The target was acyl dehydratase from Rhodospirillales.

Target sequence: MTHYLEDLVPGRVFSSPSYEVTVDDIKGFAAAWDPQHFHLDEVSAKDSFFAGLAASGWHTAAATMRLMVTSELNLPLGIIGSGLESLKWHRPVRPGDVLSLRIEVVETREMRSKPGLGLARFRVETLDAERLAVQTLETQLVVPSRAGAGQAAAK

Starting minibinder sequence: QSLEDLPDAEEWEEVREMVRSQLRATRWMIKIVEKQGGGEEDKKILAKLKRQEKALEALYAELSQ

Backbone model:
């Protein structure tokens, strides 16, 4: 259940629950955080670059964080980091899209200066129902090894 | 930036700062989830975040000695 550095072999993949994007979700997020007409009004959105109502890319990023928090990946220090190394949006997200994650371990390293603590880099793809990526992000997180977590607990 | 690119002396300091940033972000998320109310899924998320907060606090204290 809880994943330590030893469990994060490069190439390992974790999955998440699904999230269906609704019209109300798109409009609600946009009204609060990204109030552009093509995220708010279905009629005017048809004449926009998006050719129809689309979710804000920032809505997709927020949904991705919720899906990560509820995903199979369960880290002792959590998945809330200080930033992203990259964030890319690949296509518009539409009402009815069902989103889920593919979380891949890209690389890990134990700290040279503190055995039992390491760094892990993840590539997170936000996938539609056809399993095509609508968004990709990369992030780096601090993760203890199982041995390091046992040593801290003994103290 | 590759994990192997970190020099040893800077590695310690950068990791300590990453832990501090994760702690701050986790505390902020706890406040947000507490304001959203207490549905059963939110209670599970909150419990998880609080465990992570305590682990981050302990680690930050250790790295700051």
């Amino acid at each position: 259940m809880t994943h330590y550095l030893e469990d994060l072999v490069p190439g390992r993949v974790f999955s998440s629950p699904s999230y269906e994007v609704t019209v109300d979700d798109i409009k609600g997020f946009a009204a609060a955080w990204d109030p552009q007409h093509f995220h708010l009004d279905e009629v005017s959105a048809k004449d926009s670059f998006f050719a129809g109502l689309a979710a804000s890319g920032w809505h997709t990023a927020a949904a991705t964080m919720r899906l990560m928090v509820t995903s199979e990946l369960n880290l002792p220090l959590g998945i809330i980091g200080s930033g992203l190394e990259s964030l890319k949006w690949h296509r518009p997200v539409r009402p009815g899209d069902v989103l889920s994650l593919r979380i891949e371990v890209v690389e890990t390293r134990e700290m040279r200066s503190k055995p039992g603590l390491g760094l892990a880099r993840f590539r997170v793809e936000t996938l539609d129902a056809e399993r095509l990526a609508v968004q990709t992000l990369e992030t780096q997180l601090v993760v203890p090894s199982r041995a390091g977590a046992g040593q801290a607990a003994a103290k | 930036q590759s994990l192997e690119d970190l020099p040893d002396a800077e590695e310690w300091e950068e990791v300590r700062e990453m832990v501090r940033s994760q702690l701050r972000a986790t505390r902020w998320m706890i406040k947000i989830v507490e304001k959203q109310g207490g549905g059963e899924e939110d209670k599970k998320i909150l419990a998880k975040l609080k465990r992570q907060e305590k682990a981050l606090e302990a680690l930050y204290a250790e790295l700051s000695q």

Every structure and binding outcome described here was predicted by computation, not measured.

## Mutant 1: M29F+Q52N

The binder replacements M29F+Q52N had a positive predicted effect and gave a new running best. F29 rested against target I80, as methionine had. N52 stayed against target L77 and G78 and added a hydrogen bond to the P76 backbone, while binder A25 loosened from target I80. Either replacement could have supplied the gain.

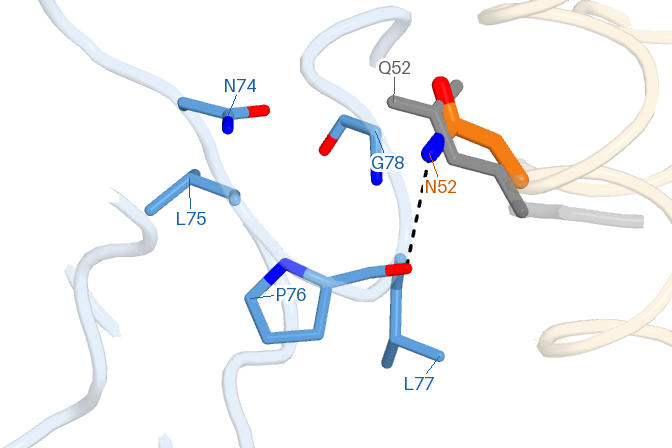
Q52N near target P76, L77 and G78, with the old side chain gray, the new one orange and target residues blue. The close-ups each come from a single predicted structure, whose polar contacts are dashed; only those that persist from model to model count as bonds in the text.

## Mutant 2: A25N

For A25N, the predicted effect was positive, and it was carried forward. Alanine had only grazed target I80 and G81, whereas asparagine hydrogen-bonded to the G81 backbone. Glycine leaves its backbone accessible, which may suit a longer, polar neighbour.

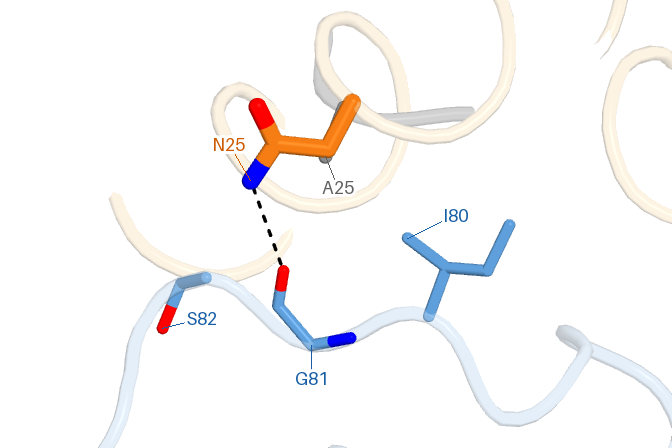
A25N beside target I80, G81 and S82.

## Mutant 3: D42N

D42N was predicted to be neutral, so the running best stood. A salt bridge to target R66 became a hydrogen bond to the same arginine, suggesting that an uncharged polar partner served about as well.

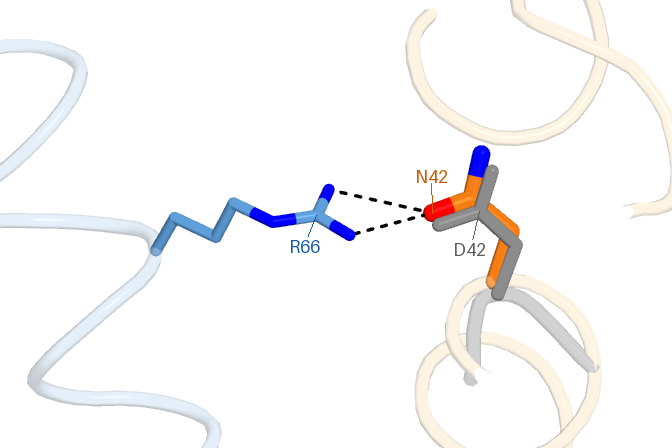
D42N with target R66.

## Mutant 4: N52Q

The reversal N52Q made no appreciable predicted difference, and N52 stayed. Glutamine lost the hydrogen bond to the target's P76 backbone but still lay against L77 and G78. That bond seemed dispensable, pointing to M29F as the likelier source of the first mutant's gain.

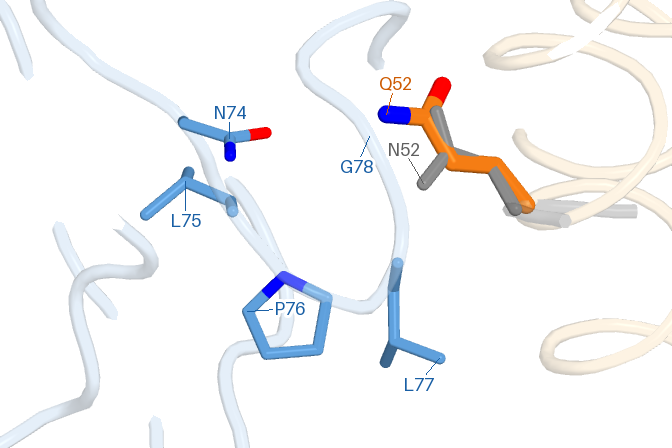
N52Q beside the target stretch from N74 to G78.

## Mutant 5: L6F+E62Y

With L6F+E62Y, the predicted effect was strongly negative, and both were dropped. The backbone of binder L6 had hydrogen-bonded to target R112, and binder E62 had formed a salt bridge with target K114. Tyrosine cannot supply that charge, but the mutant could not be placed reliably on the target, leaving the cause unresolved.

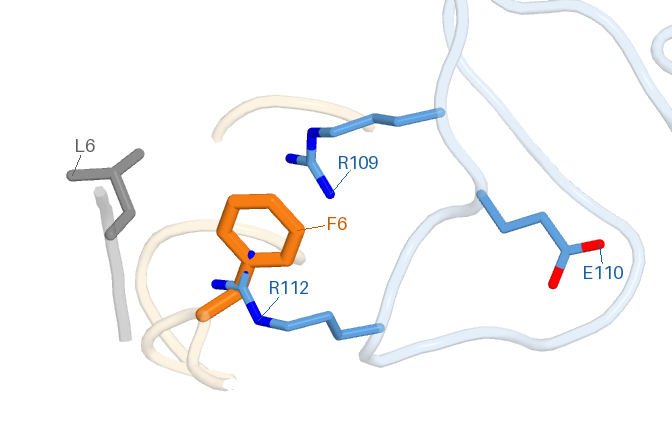
L6F, laid onto the earlier design's pose, near target R109, E110 and R112.

## Mutant 6: M18I

M18I had a positive predicted effect and joined the running best. Isoleucine, in the first helix, kept methionine's contacts with target L119, Q140 and V142 and added S82 and L141. Its branched shape probably fitted this largely strand-built surface more snugly.

Elsewhere, binder E14 took over from E11 in the salt bridge to target R109. Binder L6 lost its bond to target R112, and binder L59 its contact with target L77.

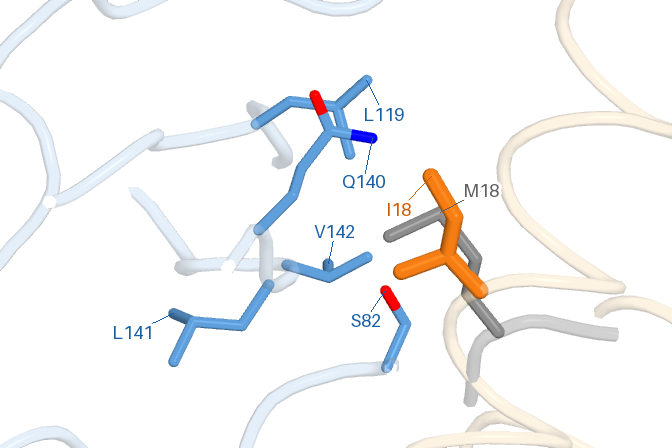
M18I among target S82, L119, Q140, L141 and V142.

## Mutant 7: P7I+E14A

The predicted effect of P7I+E14A was negative, and neither was kept. Binder position 7, in a loop, only brushed target R112 with either side chain, while A14 gave up the salt bridge to target R109. That loss seemed the likelier cause, although it was not tested alone. Binder L59 regained its contact with target L77.

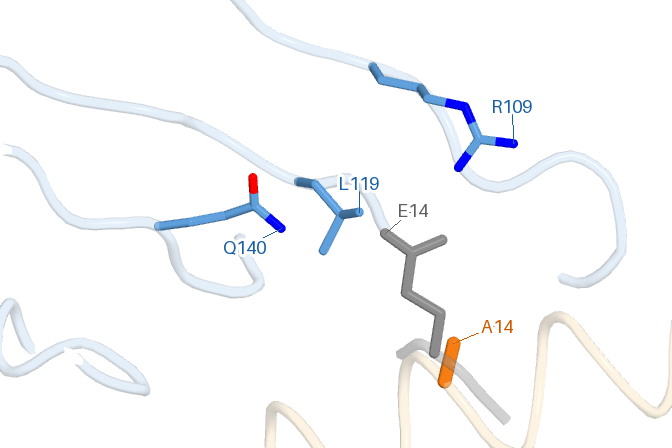
E14A near target R109, L119 and Q140.

## Mutant 8: N52G

N52G came out negative in the prediction and was discarded. Glycine scarcely reached target L77 and G78, where asparagine and glutamine had both packed. Other contacts shifted too, with target I80 trading binder F29 for T26. A side chain here probably helped fill the interface, and glycine may also have loosened the second helix.

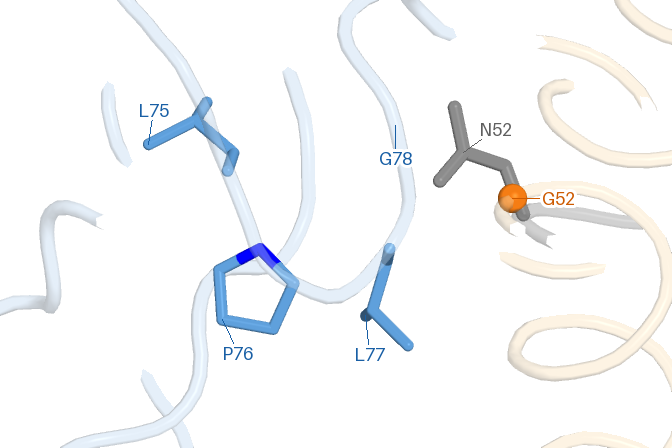
N52G beside target L75, P76, L77 and G78.

## Mutant 9: L49F

L49F had a strongly negative predicted effect, so leucine remained. Phenylalanine pressed against target V69 and I80, which leucine had only skimmed, and the binder's N-terminal loop gained contacts. However, binder W12, E14 and I18 lost their respective contacts with target M111, R109 and L141. The extra bulk may have shifted the binder out of its earlier fit.

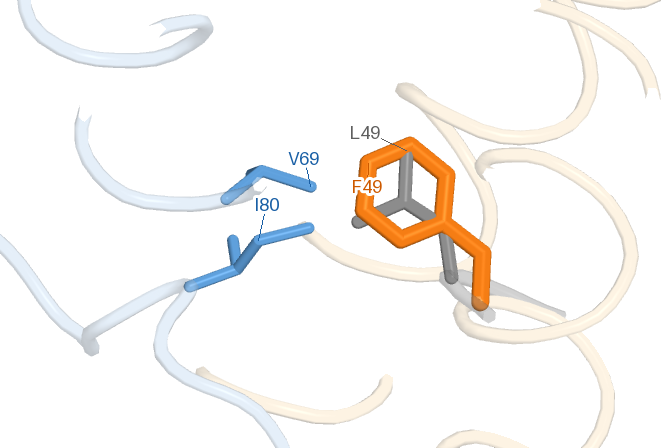
L49F with target V69 and I80.

## Mutant 10: Q22E

For Q22E, the predicted effect was strongly negative, and the running best was unchanged. Glutamine had lain against target G81 and L141 and hydrogen-bonded to the V142 backbone. The mutant had no dependable modelled placement. Glutamate lacks glutamine's side-chain hydrogen-bond donor, and burying its charge among uncharged residues was plausibly costly.

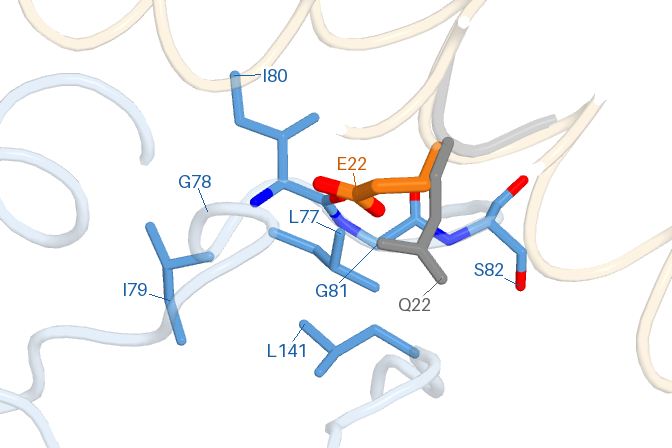
Q22E, laid onto the earlier design's pose, near target I80, G81 and L141.

## Mutant 11: E11D+V15H

Together, E11D+V15H had a negative predicted effect and were set aside. The shorter D11 kept the hydrogen bonds to target R112 and S113 but lost the salt bridge to R112. H15 retained valine's contact with target M111 and added L119. The missing charge pair or a polar ring against hydrophobic residues could have been responsible.

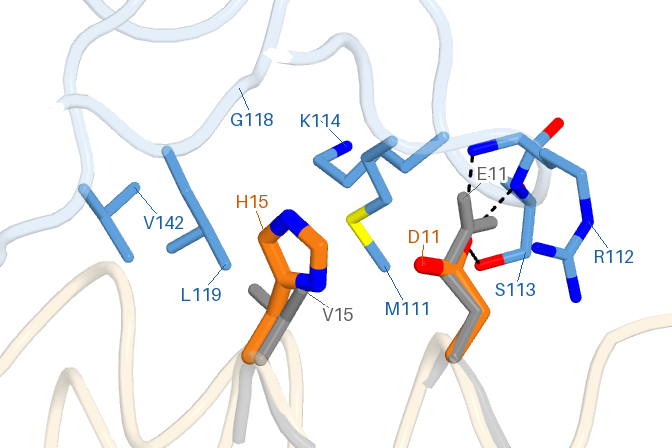
E11D+V15H near target M111, R112, S113 and L119.

## Mutant 12: S21E+N25D

S21E+N25D was neutral in the prediction and was not adopted. E21 sat against target S82, as serine had, while D25 lost asparagine's hydrogen bonds to the target backbone at G81 and S82. Binder W28 gained contact with target M65, and binder I18 and L56 lost target L141 and L77, respectively. Either those hydrogen bonds mattered little or other changes offset them.

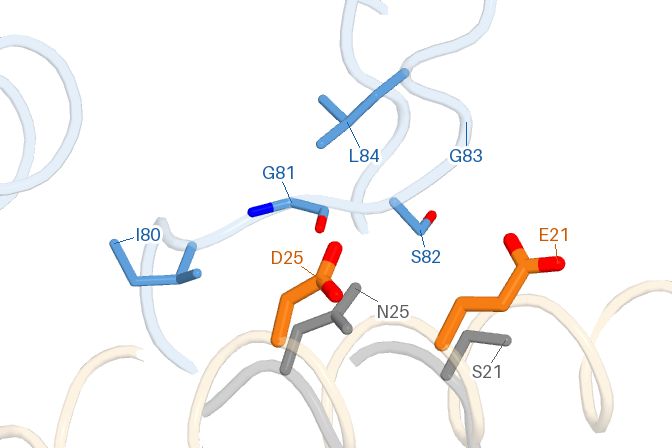
S21E+N25D along the target stretch from I80 to L84.

## Mutant 13: F29W

The binder replacement F29W produced a large negative predicted effect, and phenylalanine stayed. Tryptophan kept contact with target M65 and I80 but exchanged R66 for A62. Farther away, binder W12 and I18 parted from target M111 and L141, respectively. A site that accommodated methionine and phenylalanine may have been too tight for the double ring.

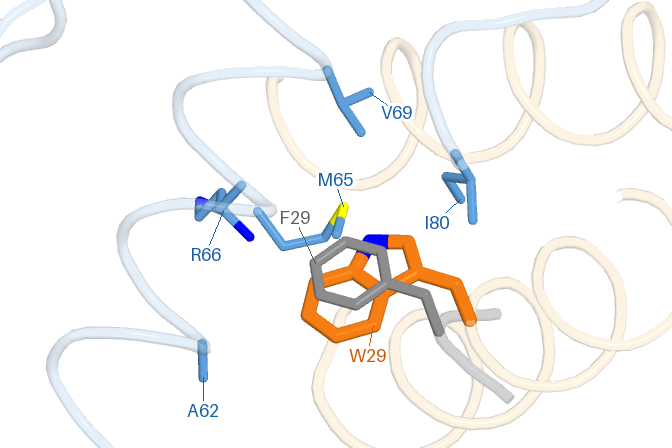
F29W among target A62, M65, R66, V69 and I80.

## Mutant 14: E41K+L56Y

E41K+L56Y was strongly negative in its predicted effect, and both were rejected. Binder E41 had lightly touched target R66 and T70, and binder L56 had rested on target L77. No reliable arrangement emerged for the mutant, so repulsion between lysine and arginine, or crowding by tyrosine, remained only possibilities.

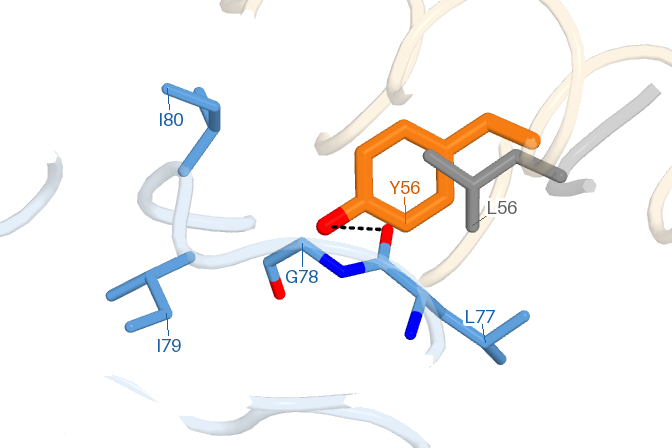
L56Y near target L77, G78, I79 and I80.

## Mutant 15: W12R+Q22M

With W12R+Q22M, the predicted effect was positive, and this mutant became the running best. Tryptophan had contacted target M111, S113 and K114, whereas arginine merely brushed M111. M22 kept target G81 and L141 as neighbours and replaced the hydrogen bond to V142 with packing, while binder I18 lost contact with target L141.

Methionine plausibly suited the same uncharged surroundings that disfavored glutamate. Still, neither replacement was tried alone, and the contacts showed no clear benefit from R12.

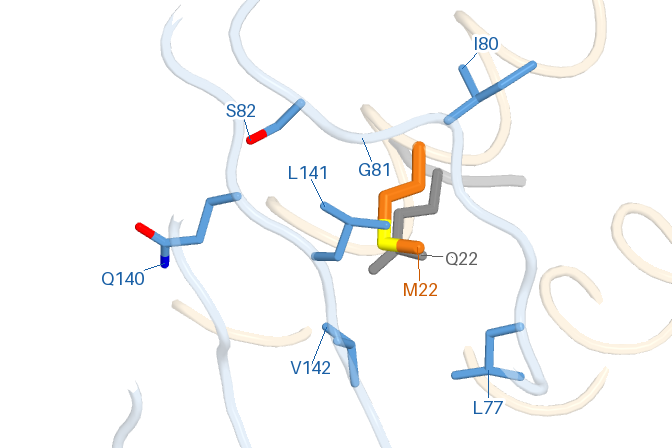
Q22M among target G81, L141 and V142.

## Mutant 16: E11N+V19I

The predicted effect of E11N+V19I was negative, so the running best held. Glutamate had nestled against target M111 and R112, hydrogen-bonding to the R112 and S113 backbone and the S113 side chain. Asparagine made no lasting contact. Since I19 met target V142 as valine had, the lost network was the more plausible cause.

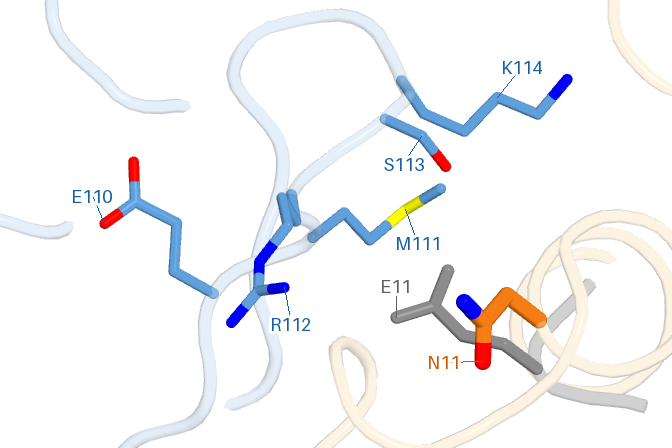
E11N beside target M111, R112 and S113.

## Mutant 17: L6A+E41D

L6A+E41D had a negative predicted effect and was not retained. Binder position 6 had no persistent target contact before or after. At position 41, the shorter aspartate lost the salt bridge that glutamate had by then formed with target R66. Reduced reach may explain the outcome, though contacts also shifted along both binder helices.

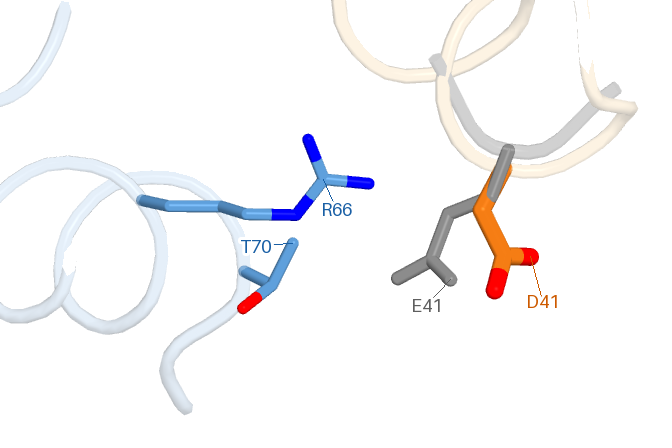
E41D near target R66 and T70.

## What the predictions favor

The overall best design was mutant 15, carrying W12R+M18I+Q22M+A25N+M29F+Q52N. Relative to the start, the combined predicted effect was strongly positive, and the interface was modelled with confidence.

Final sequence: QSLEDLPDAEEREEVREIVRSMLRNTRWFIKIVEKQGGGEEDKKILAKLKRNEKALEALYAELSQ

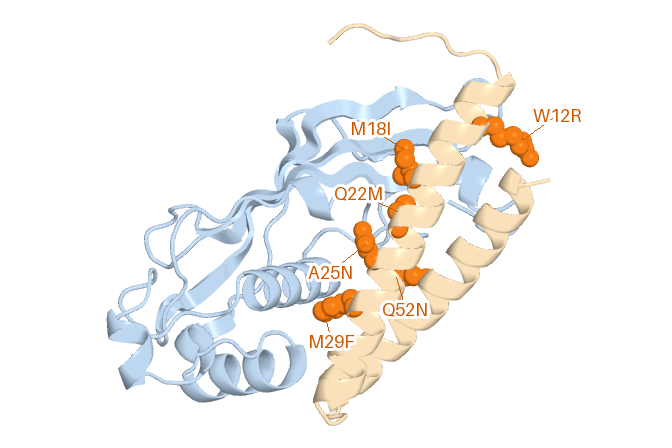
The final complex, with the target pale blue, the binder pale orange and side chains that differ from the start as orange spheres.

The predictions favored a hydrophobic face on the binder's first helix, with V15, I18, V19 and M22 covering the target surface around L119, L141 and V142. Farther along, they favored a polar residue such as asparagine at 25, beside target G81, and phenylalanine at 29, against target M65 and I80. Only I18 and N25 showed their benefit as single replacements. On the second helix, either asparagine or glutamine served at 52, against target L77 and G78.

Around this core, the favored design met the target's positive charges with acidic residues: binder D8 and E11 at the target's R112 loop, binder E14 at target R109, binder E41 and D42 at target R66, and binder E62 at target K114. Glutamate appeared preferable at 11, 14 and 41, though that evidence came from paired replacements, while 42 tolerated asparagine.

The clearest things to avoid in the binder were a negative charge at 22, tryptophan at 29 and phenylalanine at 49, with a smaller predicted penalty for glycine at 52. The pairs L6F+E62Y and E41K+L56Y were also strongly disfavored.